# Fitting an antibody to an arginine-rich surface

An arginine is costly to bury, because a binder must make up for the water it strips from the charged side chain. The site studied here, on an mRNA interferase from an unclassified member of the Actinomycetota, posed that problem repeatedly, with arginines scattered among aromatic and small residues, mostly on loops. The binder was an antibody Fv. All structures and binding outcomes described here were computed rather than measured.

Target sequence: MGRRVTYLRGTIWGFAFEPGAAPKPALIVSNNARNQSRWPHVHVVRITTAPKQPRDTIVEIPAGEGATGRVMCDDLIPVPKAQLREQLGALSPNAMRRVDTALKLVLALG

Starting design: VH: DVQLVESGGGLVQPGGSRKLSCSASGFTIRDYIMHWVRQAPEKGLEWVAYIDPGGGEAYYADTVKGRFTISRDDPKNTLFLQMTSLRSEDTAMYYCVREVMYDPGHTEYFWGQGTTLTVSS VL: DIVMTQATSSVPVTPGESVSISCRSSKSVKQLYGYDSLYWFLQRPGQSPQLLIYRVSNRLSGVPDRFSGSGSGTAFTLTISRLEAEDVGVYYCMQASLYSDTFGAGTKLELK

Here is the predicted structure of the unmutated complex.
């Protein structure tokens, strides 16, 4: 019996953002009804350890979370589920609330 | 153990209505796409409808659009098919089916025992 | 909706022979950003359908290697080599798209 692959909001997956490039951490931010549907992709934002100029759309990941670095909420893209092969970690509900705030800024949602 | 148990079939007049139920045990339907699939006597399989997890969208075969409504009650772990304007061609065994995606494209289907609907005057 | 056509409704068979079952779709079964959504099911007499092949050619765990799937575009084939008596029943191809599923009408294998 195979294990179910579960694409959940707040989980972090390896994804090659450029063809042929090494996989980098991608945080799933689409809602779980969409993530668990037959729709073939999820929406992610990139996580980077590279230093960045502070912005309200960049969320510094707190110590002790399932990843290190910062969430680049401006880099919201759809990615194929088939290209998310390895789960690397997850962010806590508290960290995800900060991501939610940044995404609202990016998308002008109040 | 995982089980899907359908109920609510029986004899119905043409033009009538009927609501089928599927009680699930051994897993929580909230996390899965759920289907109804039917098979008329001595005929092939016909997909009827599916509904996305968590109160997501529902999709229907052309043959039942506007007449049938699939719904789910996740707290009660129950799937429904509300049928109206029933016709003789709706006579079939109705299966509740759980869809499990292990990978994109690697999907498995787990079937209930079925409940028989007969539409006849 | 995509129409799935299995042109042959019944094939009388003898154990040990090889048999091929054809399935044709009215348009491509390839999903956006992904895989071909073509499946093969067997329904043995008195039983619920069981999945044999997913994604055109991938056997489920426990399915004997005498079952093989192939195809491209809109034409697909299930081949059973060295058929055994337990292989009788009705074989359905199915496509699963974003919005709908569609079964073929089925091809019955029955012993001569």
């Amino acid at each position: 019996m195979g294990r179910r692959v579960t694409y959940l909001r707040g989980t972090i997956w390896g994804f090659a953002f450029e063809p042929g490039a090494a996989p980098k951490p991608a945080l799933i931010v689409s809602n779980n009804a969409r993530n668990q549907s037959r729709w073939p992709h999820v929406h992610v934002v990139r996580i980077t350890t590279a230093p960045k100029q502070p912005r309200d759309t960049i969320v510094e990941i707190p110590a002790g979370e399932g990843a290190t670095g910062r969430v680049m909420c401006d880099d919201l893209i759809p990615v194929p589920k088939a290209q998310l092969r390895e789960q690397l970690g997850a962010l806590s509900p508290n960290a995800m609330r900060r991501v939610d705030t940044a995404l609202k800024l990016v998308l002008a949602l109040g | 153990d995982v089980q899907l148990v359908e109920s609510g079939g029986g004899l119905v007049q043409p033009g009538g209505s009927r609501k089928l139920s599927c009680s699930a045990s051994g897993f929580t339907i909230r996390d899965y796409i759920m289907h109804w699939v039917r098979q008329a006597p001595e005929k092939g399989l016909e997909w009827v409808a599916y509904i996305d997890p968590g109160g997501g969208e529902a999709y229907y075969a052309d043959t039942v659009k506007g007449r049938f409504t699939i719904s789910r009650d996740d707290p009660k772990n129950t799937l429904f098919l509300q049928m109206t304007s029933l016709r003789s061609e709706d006579t079939a065994m109705y299966y509740c089916v759980r869809e499990v995606m292990y990978d994109p494209g690697h999907t498995e289907y787990f079937w209930g025992q079925g409940t028989t609907l007969t539409v006849s005057s | 909706d995509i129409v799935m056509t299995q042109a042959t409704s019944s094939v009388p068979v003898t154990p040990g022979e090889s048999v091929s079952i054809s399935c044709r779709s009215s348009k491509s079964v390839k999903q956006l950003y992904g895989y071909d959504s073509l499946y093969w099911f067997l329904q043995r007499p008195g039983q619920s359908p069981q999945l044999l092949i997913y994604r055109v050619s991938n056997r489920l765990s426990g399915v004997p290697d005498r079952f093989s799937g192939s195809g491209s575009g809109t034409a697909f084939t299930l081949t059973i080599s060295r058929l055994e008596a337990e292989d009788v029943g009705v074989y359905y191809c199915m496509q699963a798209s974003l919005y709908s599923d569609t079964f073929g009408a089925g091809t019955k294998l029955e012993l001569k």

Numbering runs sequentially along each chain. Binder residues carry the prefix VH or VL, and unprefixed residues belong to the target. The starting design served as the first lead.

## CDR-H2 and the light-chain loops

In trial 1, the VH P53->T variant, modelled with the target, was seemingly a weaker binder than the current lead. The proline had rested against Q36, whereas the variant could not be placed reliably. Proline restricts backbone rotation, so threonine may have loosened CDR-H2.

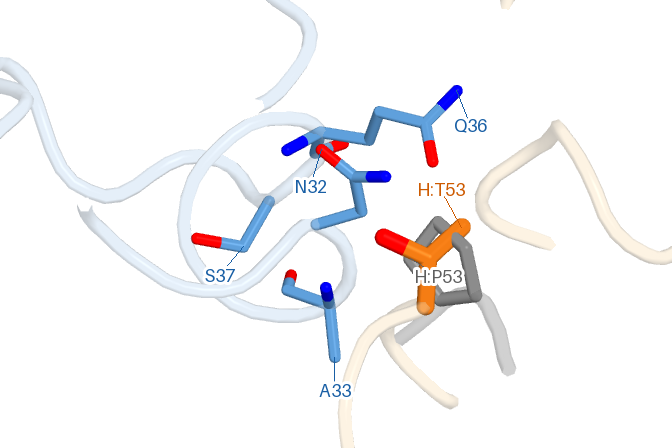
VH P53->T overlaid on the earlier pose near Q36 and S37, with the old side chain gray, the new one orange and target residues blue. Here and below, any dashes link polar atoms that lie close in one sampled model; the text follows the consensus of the predictions, so the two can differ.

Trial 2 combined VH P53->R with VH D103->S, giving a likely poorer binder. The proline's contact with Q36 and the aspartate's glancing approach to V5 gave way to an uncertain binding mode. Both mutations made the binder more positive, plausibly a drawback opposite arginines, but their effects could not be separated.

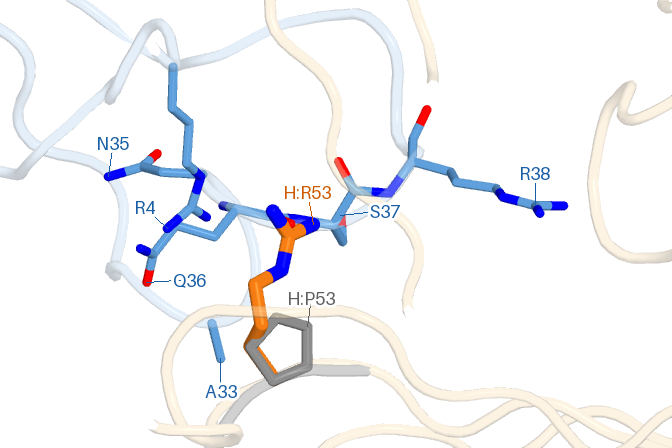
VH P53->R overlaid on the earlier pose near A33, Q36 and S37.

In trial 3, VH D52->P with VL L98->I was expected to lower affinity. The aspartate had lain against S37, and the leucine against R38 and W39. No dependable complex emerged. Either a newly constrained backbone or the branching of isoleucine close to the main chain might have spoiled the fit.

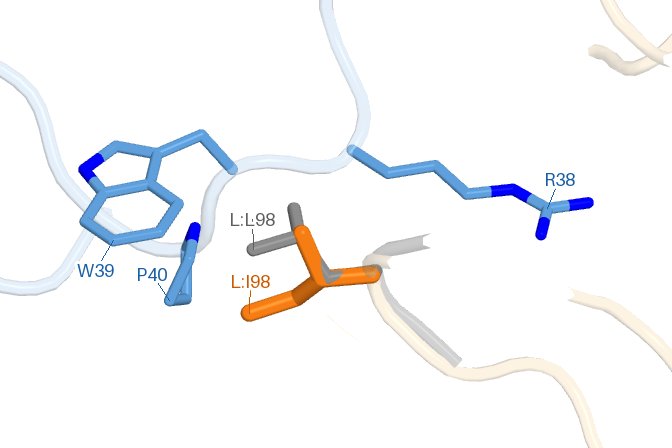
VL L98->I overlaid on the earlier pose beside R38, W39 and P40.

Trial 4 introduced VL L32->Q, and predicted affinity rose. Leucine had packed against P40, which glutamine only brushed. The reduced contact did not explain the gain, although a polar side chain may have suited a partly exposed position. This variant became the current lead.

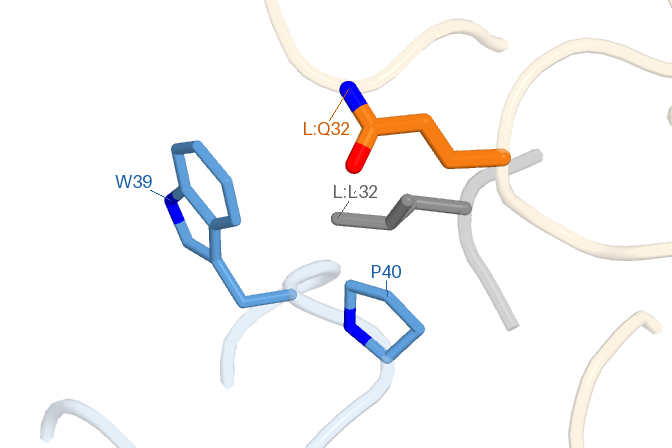
VL L32->Q beside W39 and P40.

## The surroundings of S37 and R38

In trial 5, VH Y50->K made for an essentially unchanged binder in the model. Tyrosine had packed against R38, and lysine put a like charge nearby. New contacts, from VH M101 to Y7 and from VL Y33 to A82, perhaps offset the repulsion. The mutation was not kept.

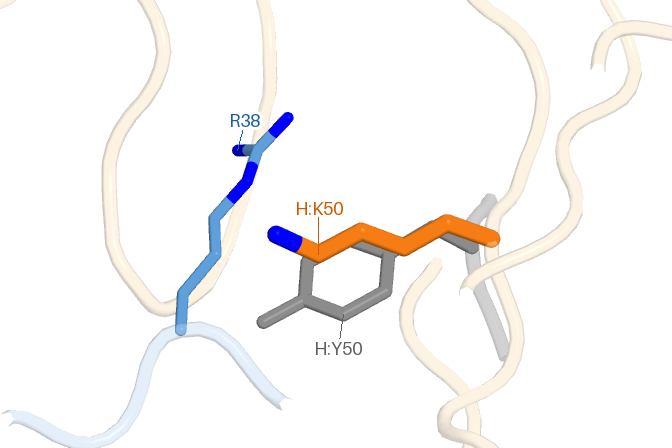
VH Y50->K beside R38.

In trial 6, the variant carrying VH I33->F and VH Y59->V was predicted to engage the target far less strongly than the current lead. The isoleucine had sat against S37, while the tyrosine had only grazed W39. The variant found no convincing orientation. A phenyl ring may have crowded S37, or the smaller valine may have left the binder's own loop unsupported.

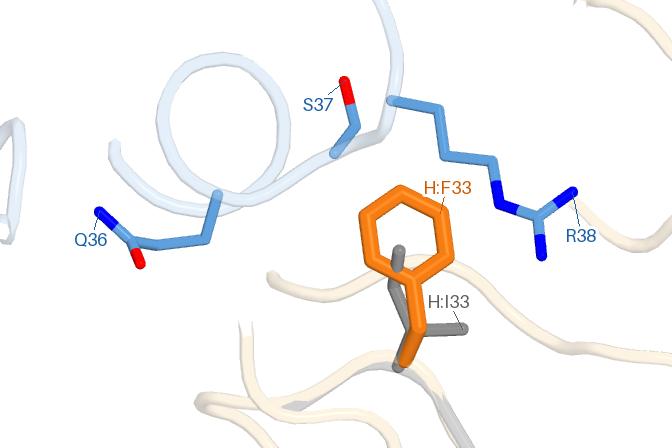
VH I33->F overlaid on the earlier pose near Q36, S37 and R38.

The VH E99->R variant of trial 7 appeared a much weaker binder when modelled. Glutamate had formed a salt bridge with R38, and with arginine the complex could no longer be placed with confidence. The reversal presumably turned attraction into repulsion. Given the tolerance of lysine at VH 50, the cost of a positive charge seemed to depend on its position and on what it replaced.

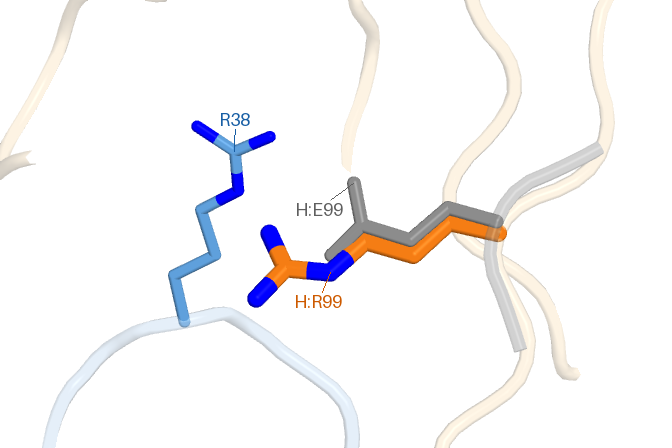
VH E99->R overlaid on the earlier pose beside R38.

## CDR-H3 and the neighbouring CDR-H2

Trial 8 paired VH P104->V with VH T107->H, giving what was likely a far better binder. Valine kept the proline's contacts with K81 and A82 and also reached Y7. Neither residue at VH 107 touched the target consistently. Elsewhere, VH M101 gained packing on Y7 and a hydrogen bond from its backbone to R4, and VH D103 settled against V5. The loop seemed to have seated itself more closely, though neither mutation could be credited alone. Both entered the current lead.

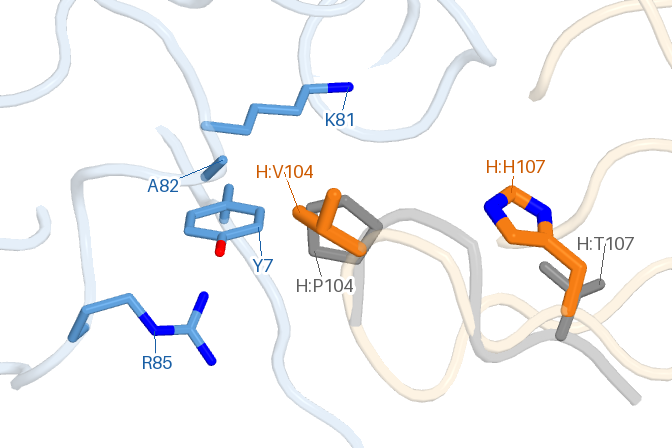
VH P104->V and VH T107->H, shown with Y7, K81, A82 and R85.

In trial 9, VH P53->M was expected to lower affinity sharply. Methionine packed against Q36 just as proline had, so the contacts did not account for the loss. Together with the threonine and arginine variants, the result suggested that proline mattered for its compact ring and its hold on the backbone.

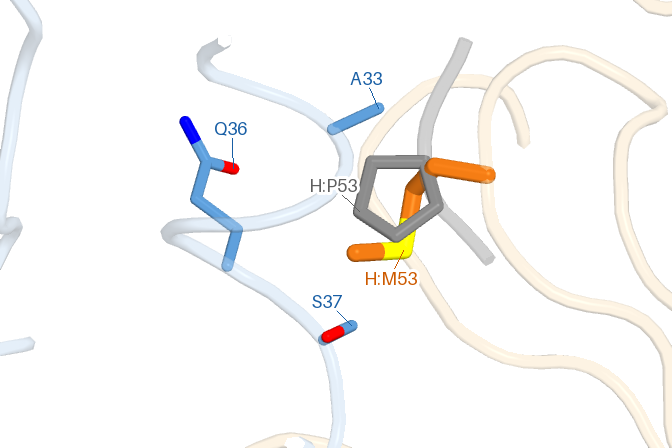
VH P53->M near A33, Q36 and S37.

With VH M101->I in trial 10, computed affinity rose. The backbone hydrogen bond to R4 survived, while packing on Y7 was lost. No added contact explained the improvement, but isoleucine, less flexible than methionine, may have steadied the loop. The mutation was carried forward.

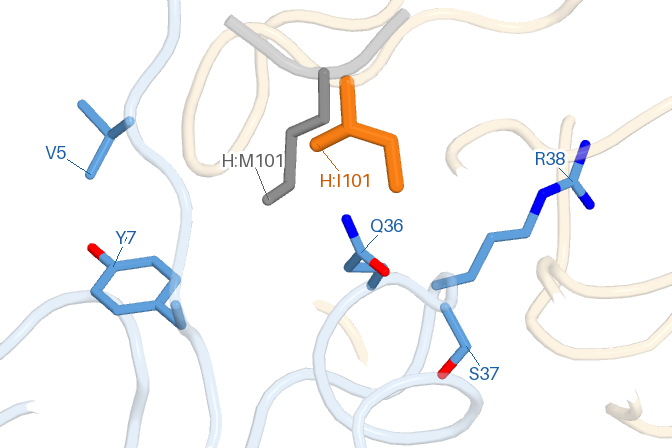
VH M101->I among V5, Y7, S37 and R38.

In trial 11, VH Y109->S made for a far worse predicted binder. In the current lead, the tyrosine hydrogen-bonded to R38, and its replacement left the binding mode unresolved. Serine also carries a hydroxyl, but probably lacked the reach to use it and the bulk to support CDR-H3.

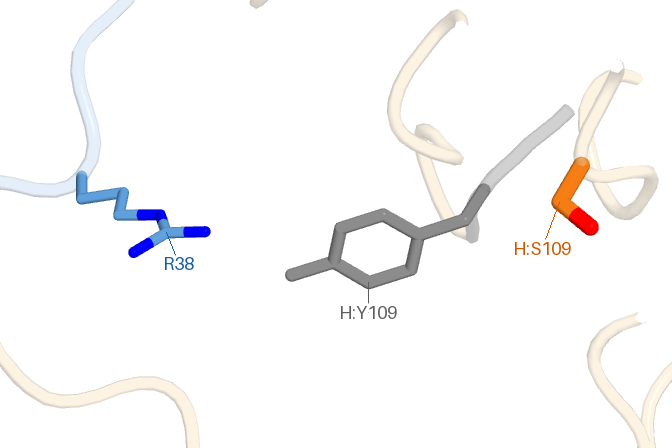
VH Y109->S overlaid on the earlier pose beside R38.

## The contacts around R4 and R38

In trial 12, the variant with VH Y32->M and VL S100->T was predicted to bind about as strongly as the current lead. The tyrosine had packed against R4 and hydrogen-bonded to it, and the serine's backbone had bonded to R38. Both replacements made only marginal contact. A new salt bridge between VH D31 and R4 may have compensated. Neither mutation was retained.

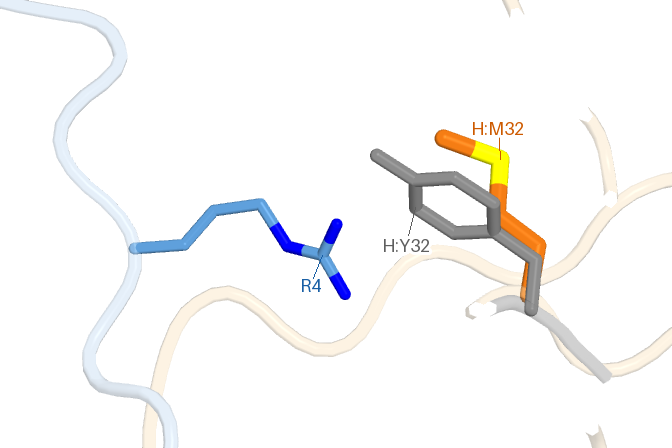
VH Y32->M beside R4.

The trial 13 variant, VH Y102->L with VH V104->G, seemed a much weaker binder in the model. Tyrosine had packed on R3 and R4 and paired backbone to backbone with V5. Leucine instead lay against R4, V5 and T6, its backbone bonding to Y7. Glycine gave up the valine's packing on K81 and A82 for backbone hydrogen bonds to Y7 and L84.

The neighbours shifted as well. The backbone bond to R4 passed from VH I101 to VH D103, VH I101 moved to T6 and R38, and VH Y32 lost its hold on R4. CDR-H3 had apparently slipped along the target, and its new hydrogen bonds did not seem to repay the loss of the original fit. Either mutation, or both, could have been responsible.

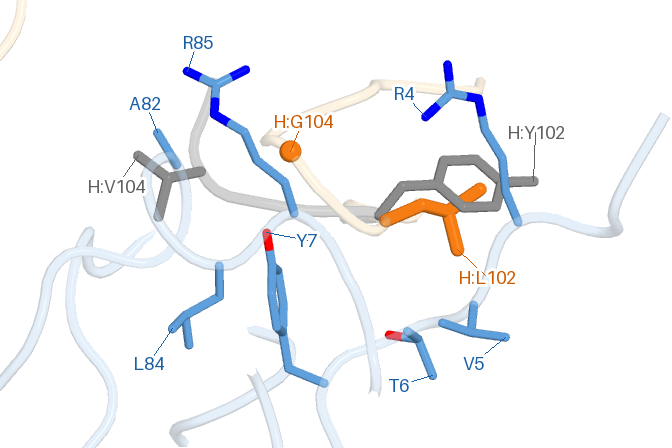
VH Y102->L and VH V104->G near R4, V5, Y7 and L84, with the old binder overlaid on the new pose.

Trial 14 combined VL S100->G with VL D101->Q, giving a binder likely on par with the current lead. Glycine preserved the backbone hydrogen bond to R38, which needs no side chain, and glutamine replaced the aspartate's salt bridge with a neutral hydrogen bond. VH Y102 gained contact with G2, while VL Y33 packed on P40 and bonded to its backbone, perhaps balancing the lost charge pair. The current lead stood.

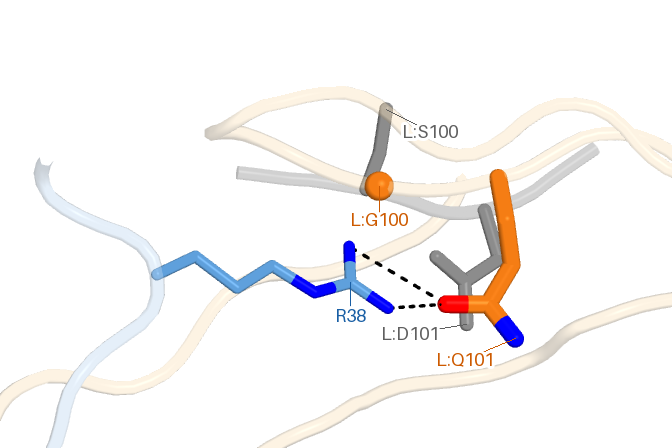
VL S100->G and VL D101->Q beside R38.

## The interface as a whole

The best design was the trial 10 variant, carrying VL L32->Q, VH M101->I, VH P104->V and VH T107->H. It was predicted to bind far better than the starting design, with a confidently modelled interface.

Final design: VH: DVQLVESGGGLVQPGGSRKLSCSASGFTIRDYIMHWVRQAPEKGLEWVAYIDPGGGEAYYADTVKGRFTISRDDPKNTLFLQMTSLRSEDTAMYYCVREVIYDVGHHEYFWGQGTTLTVSS VL: DIVMTQATSSVPVTPGESVSISCRSSKSVKQQYGYDSLYWFLQRPGQSPQLLIYRVSNRLSGVPDRFSGSGSGTAFTLTISRLEAEDVGVYYCMQASLYSDTFGAGTKLELK

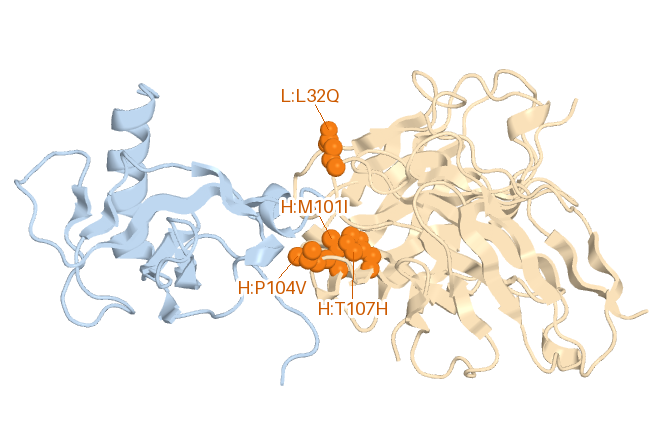
The final complex, with the target pale blue, the binder pale orange and side chains that differ from the start as orange spheres.

The predictions favored enclosing R38 with an acid at VH 99 and a long hydrogen-bonding side chain, tyrosine, at VH 109. VH Y50 and VL L98 added packing, and the backbones of VL S97 and VL S100 added hydrogen bonds. The second salt bridge, from VL D101, appeared replaceable, at least alongside glycine at VL 100.

Along R3 to V5, they favored an aromatic VH Y102 with its backbone paired to V5, while VH D31, VH Y32 and VH I101 held R4. Branched aliphatic residues suited VH 101 and VH 104, the latter against K81 and A82, and an acidic VH D103 met R85. Proline was preferred at VH 53 beside Q36, and polar glutamine over leucine at VL 32.

The changes to avoid, by these predictions, were charge reversal at VH 99, shortening VH Y109 and replacing VH P53. Paired trials also cautioned against added bulk beside S37 and against trimming VH 102 and VH 104 together.